User: The target is 7,8-dihydroneopterin aldolase from Aquiluna.

Target sequence: MIYTINLVGLRVHAYHGVLPHETAYGQEFLIDCNYLIEAQSEDELTSTVSYAAIADLLVITATSNTYQLLETLAYQLLAAVLAHSPKITRAGITVHKPMAPIDHEFQDVSVSVSGDRGVD

Starting minibinder: GKPPRPPYLDLKVGEVLVFEREPPDGSPPERVIIERLSERRHFRVTVIDKETGEIKEERVFYVNPNAQ

Modelled complex:
């Protein structure tokens, strides 16, 4: 059985970006993550990958280093999720930056990236 | 514990927040000025080289009211 586990709207305060107000004060990012697991139909914790553990991993990865580009943050989050467990066969990350410093009114800016564990 | 809100979000229109930073590349210290331009949360950030007084960068940006 193949399951997709979705974690939506994980809020993280971090200092990514290039402008001085971003690096000095930070801003809230939102992280969406989906990951695919191949599991038997057994009702056991060892059959899955904990979404609480993935949430912790995403927060730690997003706050342990600071990046200039939103794309770089998204890639690092994806790499961390895929490396977390061999049970994860594919994952996708979307990072939202609603306070992106743009001289136009908008609701949100985001970057999405996805990948497979089994490519190499 | 919730992290603190960026302090420039609390400016009234026409008010400024000023701080100084030392760029990581070893460039001279900078004065950073953030001004609130509108009730709709438009801001101007101005970066000034403290040694020369020259504006290195000036940008206007918007903050969605539904963000922080």
């Amino acid at each position: 059985m193949i399951y997709t586990i979705n974690l939506v709207g994980l809020r993280v305060h971090a200092y990514h970006g290039v402008l001085p107000h971003e690096t000095a004060y930070g801003q809230e990012f939102l992280i969406d993550c989906n990951y695919l697991i191949e599991a038997q139909s057994e009702d056991e914790l060892t059959s899955t990958v904990s979404y609480a553990a993935i949430a912790d991993l995403l927060v730690i990865t997003a706050t342990s280093n600071t990046y200039q580009l939103l794309e770089t943050l998204a890639y690092q989050l994806l790499a961390a999720v895929l490396a977390h467990s061999p049970k994860i066969t594919r994952a996708g990350i979307t990072v939202h930056k609603p306070m992106a410093p743009i001289d136009h009114e908008f609701q949100d800016v985001s970057v999405s990236v996805s990948g497979d564990r089994g490519v190499d | 514990g919730k992290p603190p809100r960026p302090p420039y979000l609390d400016l009234k229109v026409g008010e400024v927040l000023v701080f100084e930073r030392e760029p990581p590349d070893g460039s001279p210290p900078e004065r950073v000025i953030i001004e609130r331009l509108s009730e709709r949360r438009h801001f101007r950030v101005t970066v000034i080289d403290k040694e020369t007084g020259e504006i290195k960068e000036e940008r206007v940006f918007y903050v969605n009211p539904n963000a922080q």

Expert: Every structure and outcome here reflects a computed view of the interface rather than a lab measurement.

User: The first round changes binder isoleucine 34 to leucine, in strand 2, where it grazes target His21 and Tyr25. Does the binder stick better?

Expert: Yes, predicted binding improves. Leu34 settles against target His21, perhaps because branching farther from the backbone suits that ring. This becomes the parent, the design that further mutations build on.

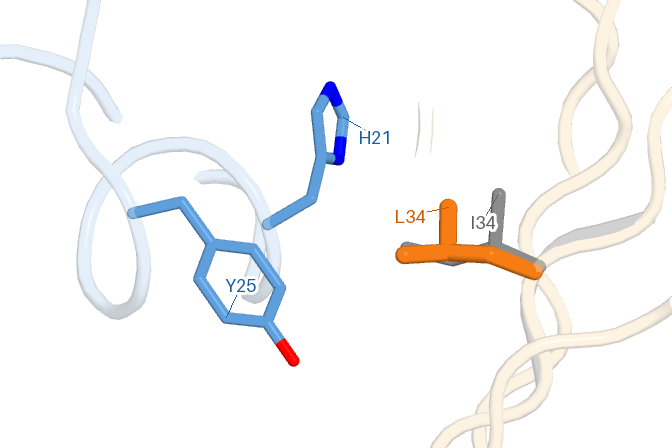
Isoleucine 34 to leucine near target His21 and Tyr25, with the old side chain gray, the new one orange and target residues blue. These views use one predicted model apiece and draw its polar contacts as dashes; the discussion ignores those that don't recur across predictions.

User: Next come proline 4 to glutamine, valine 47 to isoleucine and arginine 59 to leucine. The originals touch target His13, Pro20 and Leu19, respectively. Does binding change at all?

Expert: Yes, it is predicted to weaken greatly. Those contacts persist, and Gln4 adds a hydrogen bond to target Tyr15. Binder His42 and Tyr62 shift toward target Asp103, but the contacts don't explain so large a drop.

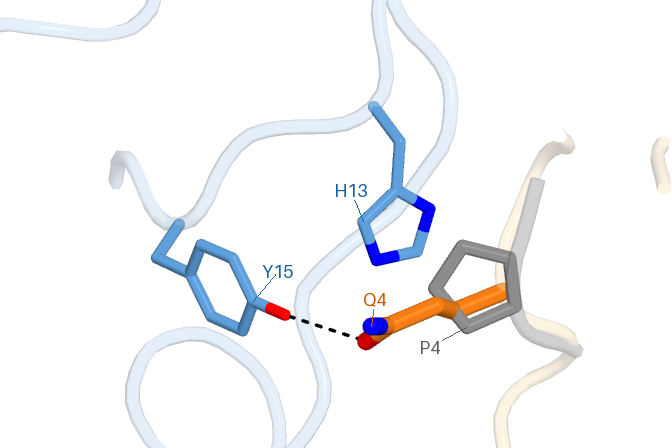
Proline 4 to glutamine, with target His13 and Tyr15.

User: Take proline 4 to glutamine, arginine 21 to histidine and valine 60 to alanine, at positions touching target His13, Pro20 and Asp103. Should this bind worse than the parent?

Expert: Yes, it is expected to bind worse. Binder His21 hydrogen-bonds to target Thr23, while Gln4 loses the backbone hydrogen bond to target His13 and most of its packing there. No single mutation can be blamed.

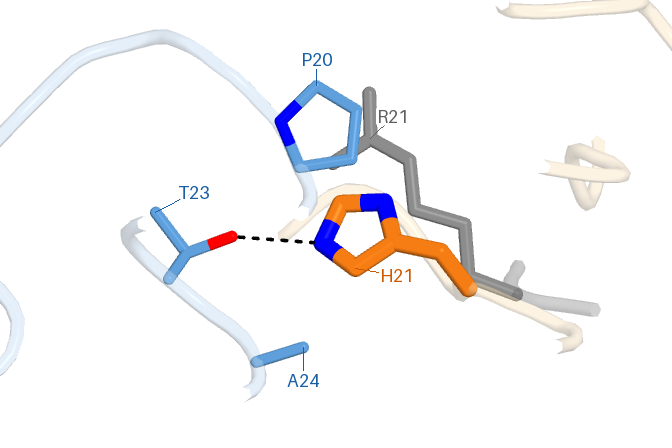
Arginine 21 to histidine, with target Pro20, Thr23 and Ala24.

User: Now proline 4 to tyrosine, tyrosine 62 to histidine, asparagine 64 to leucine and glutamine 68 to tyrosine. On the target, Pro4 meets His13, Tyr62 and Asn64 line the loop from Ile102 to Gln107, and Gln68 meets Glu28 and Met99. Is binding tighter?

Expert: No, predicted binding is much worse. Tyr4, Leu64 and Tyr68 all find new hydrogen bonds, but His62 loses the backbone pairing with target Ile102 and the packing against His104 and Glu105. That loss may outweigh the gains.

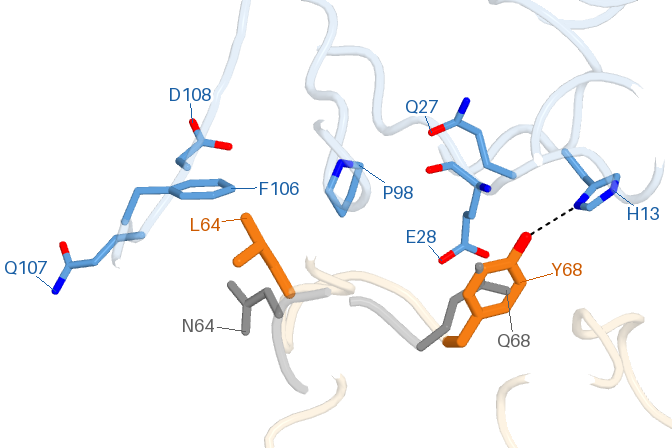
Glutamine 68 to tyrosine and asparagine 64 to leucine, with target His13, Glu28, Pro98 and Phe106.

User: Consider phenylalanine 19 to tyrosine, leucine 34 to glutamate, arginine 40 to glutamine and alanine 67 to isoleucine. The first two touch the target's Pro20 to Tyr25 helix, Arg40 pairs with its Glu105, and Ala67 meets its Pro98 and Met99. Any effect?

Expert: Yes, modelled binding falls sharply, and the binder has no reliable placement. Putting a charge into the helix-facing patch while removing a salt bridge could be responsible.

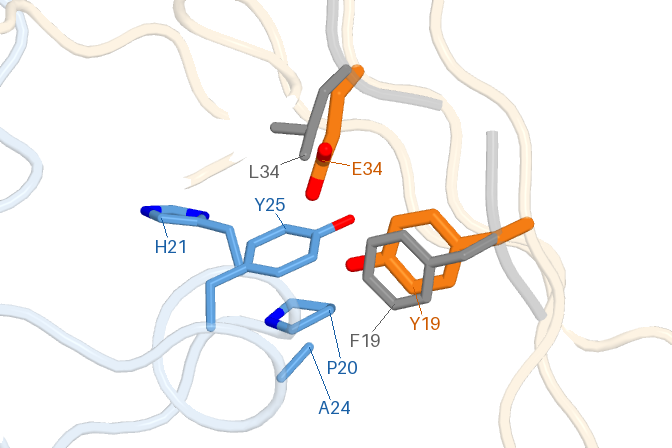
Phenylalanine 19 to tyrosine and leucine 34 to glutamate, with target Pro20, His21, Ala24 and Tyr25.

User: What about arginine 21 to histidine, arginine 59 to tyrosine and phenylalanine 61 to tryptophan? The arginines touch target Pro20 and Leu19, and Phe61 touches target His21, Pro101 and Ile102. Should binding suffer?

Expert: Yes, it is predicted to be far worse than the parent's. Tyr59 only skims the target, Trp61 loses target Ile102, and Leu34 leaves target His21. The bulkier rings may crowd this region.

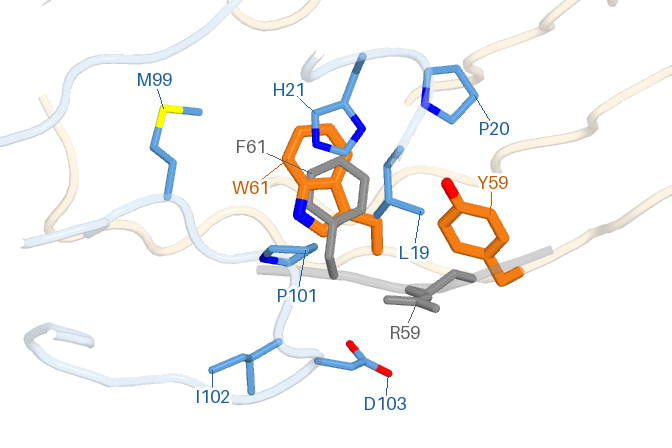
Phenylalanine 61 to tryptophan and arginine 59 to tyrosine, with target Leu19, His21, Pro101 and Ile102.

User: This round has lysine 2 to asparagine, valine 16 to threonine, arginine 21 to tyrosine and leucine 34 to isoleucine. The first two lack stable contacts, and the others touch target Pro20 and His21. Does it stick better?

Expert: No, computed binding worsens, although Tyr21 hydrogen-bonds to target Thr23. Ile34 still touches target His21, while Gln68 loses target Met99. Undoing the first round's mutation plausibly contributes.

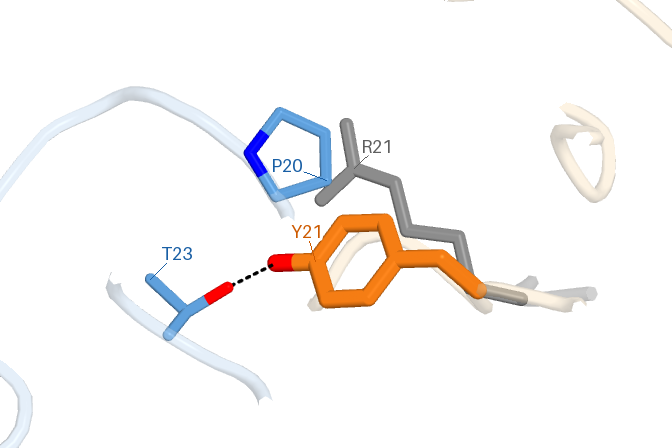
Arginine 21 to tyrosine, with target Pro20 and Thr23.

User: Next are arginine 21 to histidine and valine 47 to isoleucine, both against target Pro20, plus asparagine 64 to proline. Asn64 hydrogen-bonds to the backbone of target Phe106 and Gln107. Do these affect binding?

Expert: Yes, they strengthen predicted binding, making this the parent. Binder His21 and Ile47 stay on target Pro20, and Pro64 nestles against target Pro98, Phe106 and Gln107. Binder Tyr8 also gains target Met99, and Phe19 gains target His21. Proline may stiffen its loop while adding nonpolar contact, though the three mutations share the result.

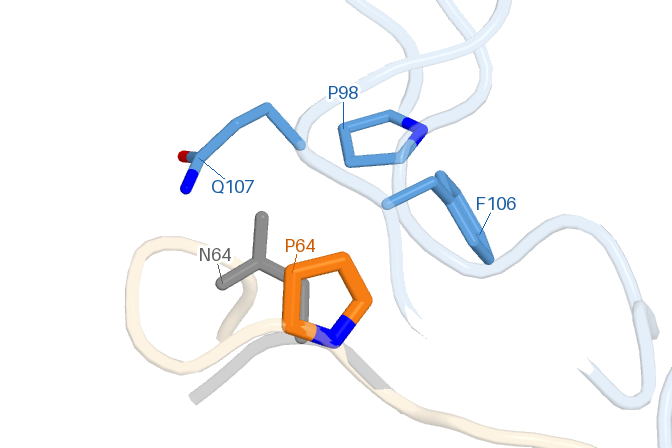
Asparagine 64 to proline, with target Pro98, Phe106 and Gln107.

User: Leucine 9 to valine alters a loop residue resting on target Met99. Should it bind worse?

Expert: Yes, the prediction is worse than for the parent. Val9 hardly reaches that methionine, suggesting that this hydrophobic contact needs leucine's length.

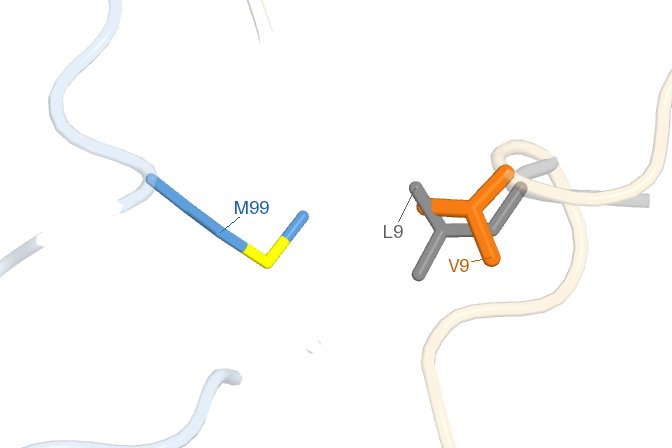
Leucine 9 to valine, with target Met99.

User: Valine 60 to alanine now comes alone, in strand 4 against target Asp103. Does it improve binding?

Expert: No, predicted binding stays roughly level, and the parent is kept. Ala60 still touches target Asp103, so valine's extra methyl groups seem dispensable. Binder His42 and Tyr62 shift toward that aspartate at no apparent net cost.

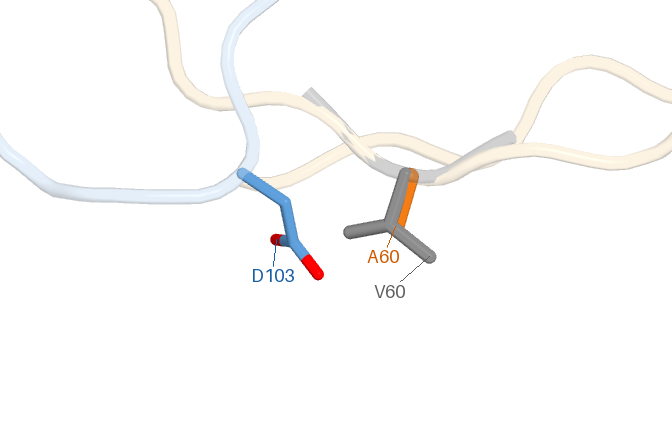
Valine 60 to alanine, with target Asp103.

User: Does proline 64 to methionine matter, given proline's contacts with target Pro98, Phe106 and Gln107?

Expert: Yes, it weakens modelled binding. Met64 keeps only target Gln107. A flexible hydrophobic chain apparently cannot replace the compact ring.

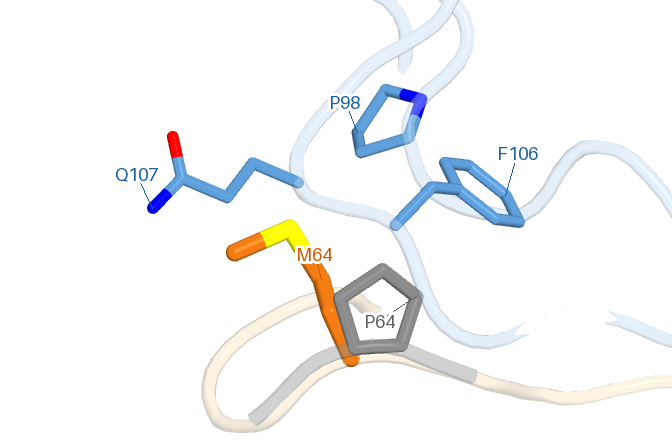
Proline 64 to methionine, with target Pro98, Phe106 and Gln107.

User: Binder Tyr62, in strand 4, pairs backbones with target Ile102 and lies against His104, Glu105 and Phe106. Should tyrosine 62 to threonine bind worse?

Expert: Yes, weaker binding is expected. Thr62 keeps the pairing and hydrogen-bonds to the backbone of target His104, but loses target Glu105 and Phe106. The ring's broad coverage probably matters more than the added bond.

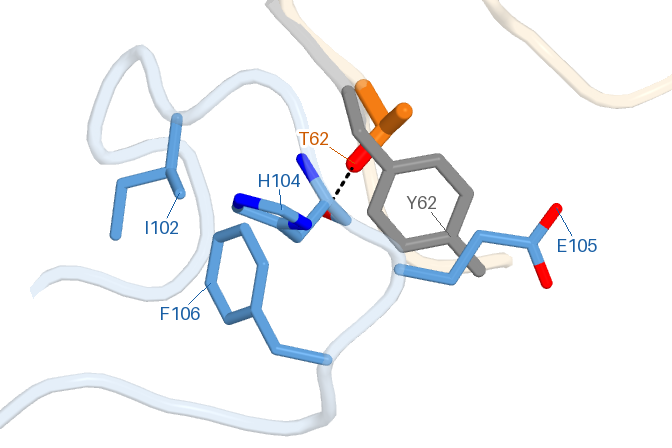
Tyrosine 62 to threonine, with target Ile102, His104, Glu105 and Phe106.

User: Now valine 45 to alanine, phenylalanine 61 to glutamine and alanine 67 to serine. On the target, Val45 grazes His21, Phe61 touches His21, Pro101 and Ile102, and Ala67 meets Pro98 and Met99. Is the grip better?

Expert: No, it is predicted to be far worse, with no dependable bound arrangement. Removing nonpolar surface at three sites may be too much, but their separate effects are unknown.

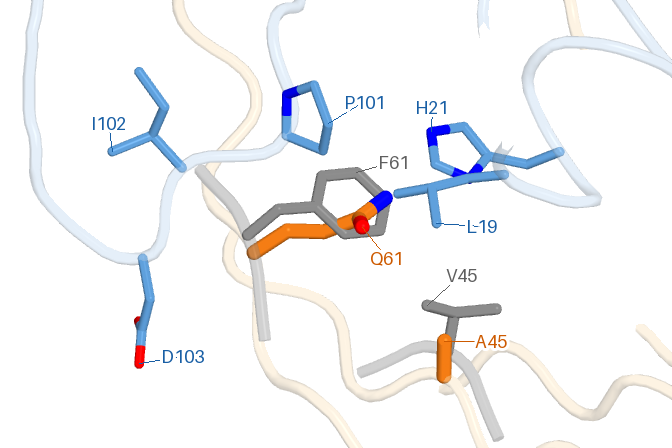
Phenylalanine 61 to glutamine and valine 45 to alanine, with target His21, Pro101 and Ile102.

User: Arginine 40 to tyrosine changes the loop residue salt-bridged to target Glu105. Does it do anything?

Expert: Yes, computed binding weakens. Tyr40 finds no lasting contact, and binder His42 loses its hydrogen bond to the same glutamate. Positive charge appears useful here.

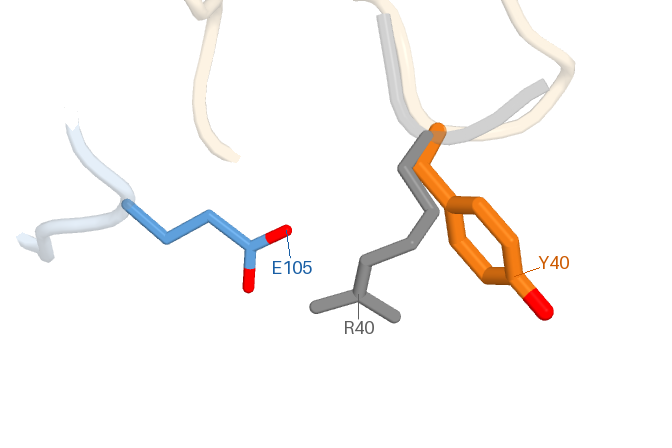
Arginine 40 to tyrosine, with target Glu105.

User: Binder Arg59 touches target Leu19 and hydrogen-bonds to the backbone of target Pro101. Should arginine 59 to lysine bind worse?

Expert: No, it is predicted to roughly match the parent, which stays. Lys59 keeps both interactions and adds packing against that proline, so one long, positive side chain seems to substitute for the other.

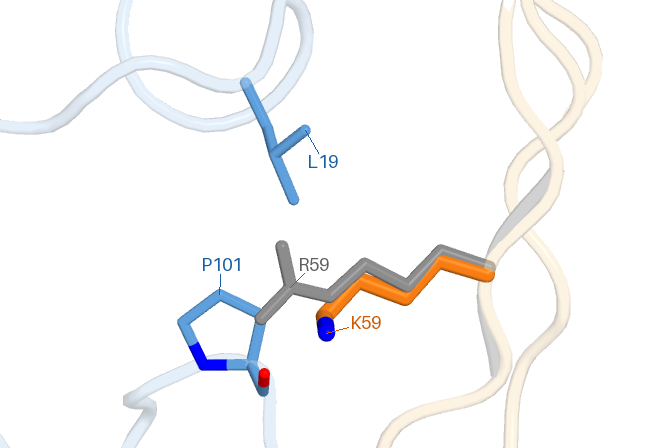
Arginine 59 to lysine, with target Leu19 and Pro101.

User: Take phenylalanine 19 to asparagine, valine 32 to isoleucine, valine 60 to asparagine and valine 63 to alanine. Phe19 covers the target helix, and the valines touch target Pro20, Asp103 and Met99, respectively. Does this stick better?

Expert: No, predicted binding is much poorer, and no trustworthy complex emerges. Losing hydrophobic bulk at binder positions 19 and 63 is a plausible cause, though neither is isolated.

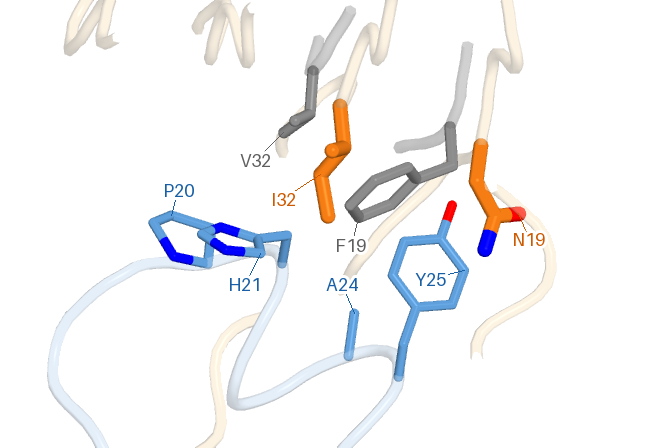
Phenylalanine 19 to asparagine and valine 32 to isoleucine, with target Pro20, His21, Ala24 and Tyr25.

User: Next are proline 4 to glutamine, arginine 59 to leucine, valine 60 to alanine and phenylalanine 61 to glutamine. Pro4 touches target His13, while the strand 4 trio covers target Leu19, His21 and Pro101 through Asp103. Does binding change?

Expert: Yes, it strengthens in the prediction, and this becomes the parent. Gln61 hydrogen-bonds to target His21 and the Met99 backbone while resting on Pro101. Leu59 keeps target Leu19, Val45 now presses on target His21, and Gln4 and Ala60 make only glancing contact.

Gln61 may help by bridging the target's helix and loop. Yet each of these mutations also appears in a losing combination, so context matters. Gln61 might, for example, need Val45 left intact.

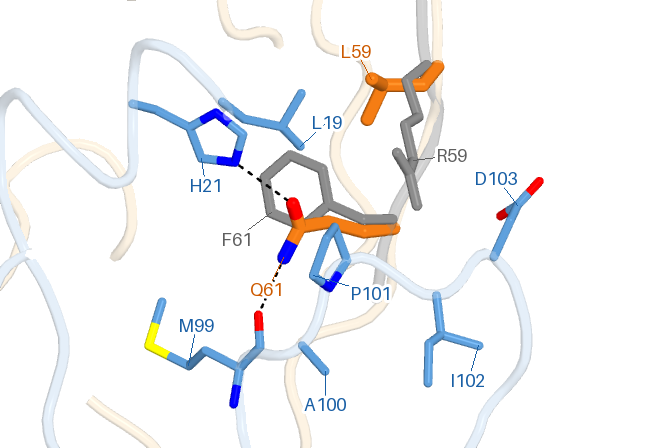
Phenylalanine 61 to glutamine and arginine 59 to leucine, with target Leu19, His21, Met99 and Pro101.

User: The binder's terminal Gln68 lies against target Glu28 and pairs with its backbone. Should glutamine 68 to arginine bind worse?

Expert: No, expected binding is about the same, so the parent stands. Arg68 adds a salt bridge to target Glu28 but approaches target Arg11, and attraction and repulsion may cancel.

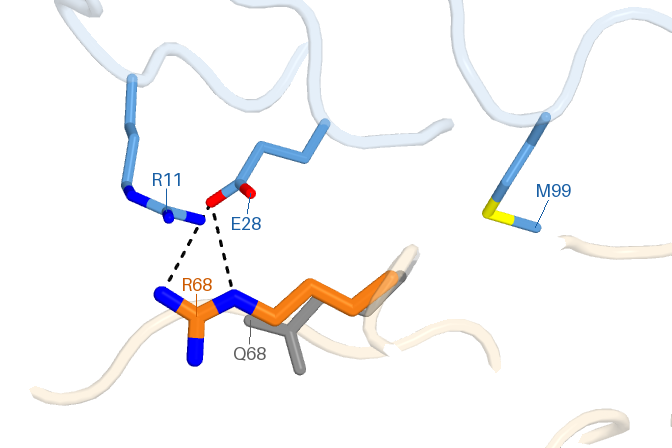
Glutamine 68 to arginine, with target Arg11, Glu28 and Met99.

User: Consider proline 6 to leucine, histidine 42 to asparagine, alanine 60 to isoleucine and proline 64 to valine. On the target, Pro6 brushes His13, Tyr25, Gly26 and Met99, His42 hydrogen-bonds to Asp103, Ala60 skims Ile102 and Asp103, and Pro64 meets Pro98, Phe106 and Gln107. Is binding improved?

Expert: No, modelled binding is far worse, and the binder's position is too uncertain to read contacts. Replacing two prolines may loosen its loops, though the other mutations could contribute.

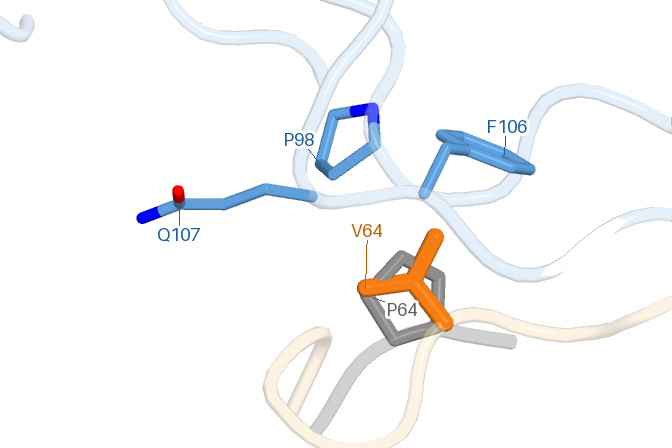
Proline 64 to valine, with target Pro98, Phe106 and Gln107.

User: Which design comes out best overall?

Expert: The current parent, carrying Gln4, His21, Leu34, Ile47, Leu59, Ala60, Gln61 and Pro64. It is predicted to bind far better than the starting design, with a confidently modelled interface.

Final sequence: GKPQRPPYLDLKVGEVLVFEHEPPDGSPPERVILERLSERRHFRVTIIDKETGEIKEELAQYVPPNAQ

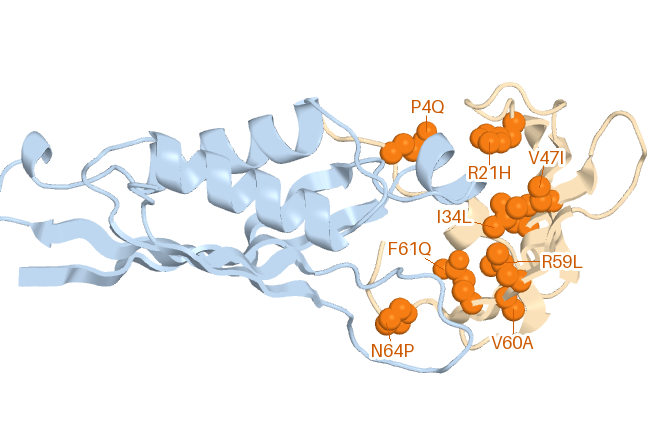
The whole final complex, with the target pale blue, the binder pale orange and side chains that differ from the start as orange spheres.

User: What does this target want from a binder?

Expert: Against the target's Pro20 to Tyr25 helix, the predictions favor a largely hydrophobic face: aromatic Tyr8 and Phe19, with aliphatic Leu17, Val32, Leu34, Val45 and Ile47. Of these, only Leu34 is supported by a single mutation.

Along the target's Pro98 to Gln107 loop, they favor leucine's reach at binder position 9, a positive charge at 40, a broad aromatic ring with backbone pairing at 62, and compact proline at 64. Glutamine at 61 can link helix and loop in suitable surroundings. Binder positions 59, 60 and 68 are more forgiving, accepting lysine, alanine and arginine, respectively.

The predictions disfavor shortening binder Leu9 or Tyr62, removing Arg40's charge, or making position 64 flexible. Combined mutations also caution, less firmly, against a small polar residue at 19, a negative charge at 34, and bulkier rings at 59 and 61. Avoid giving up established packing merely to add a hydrogen bond.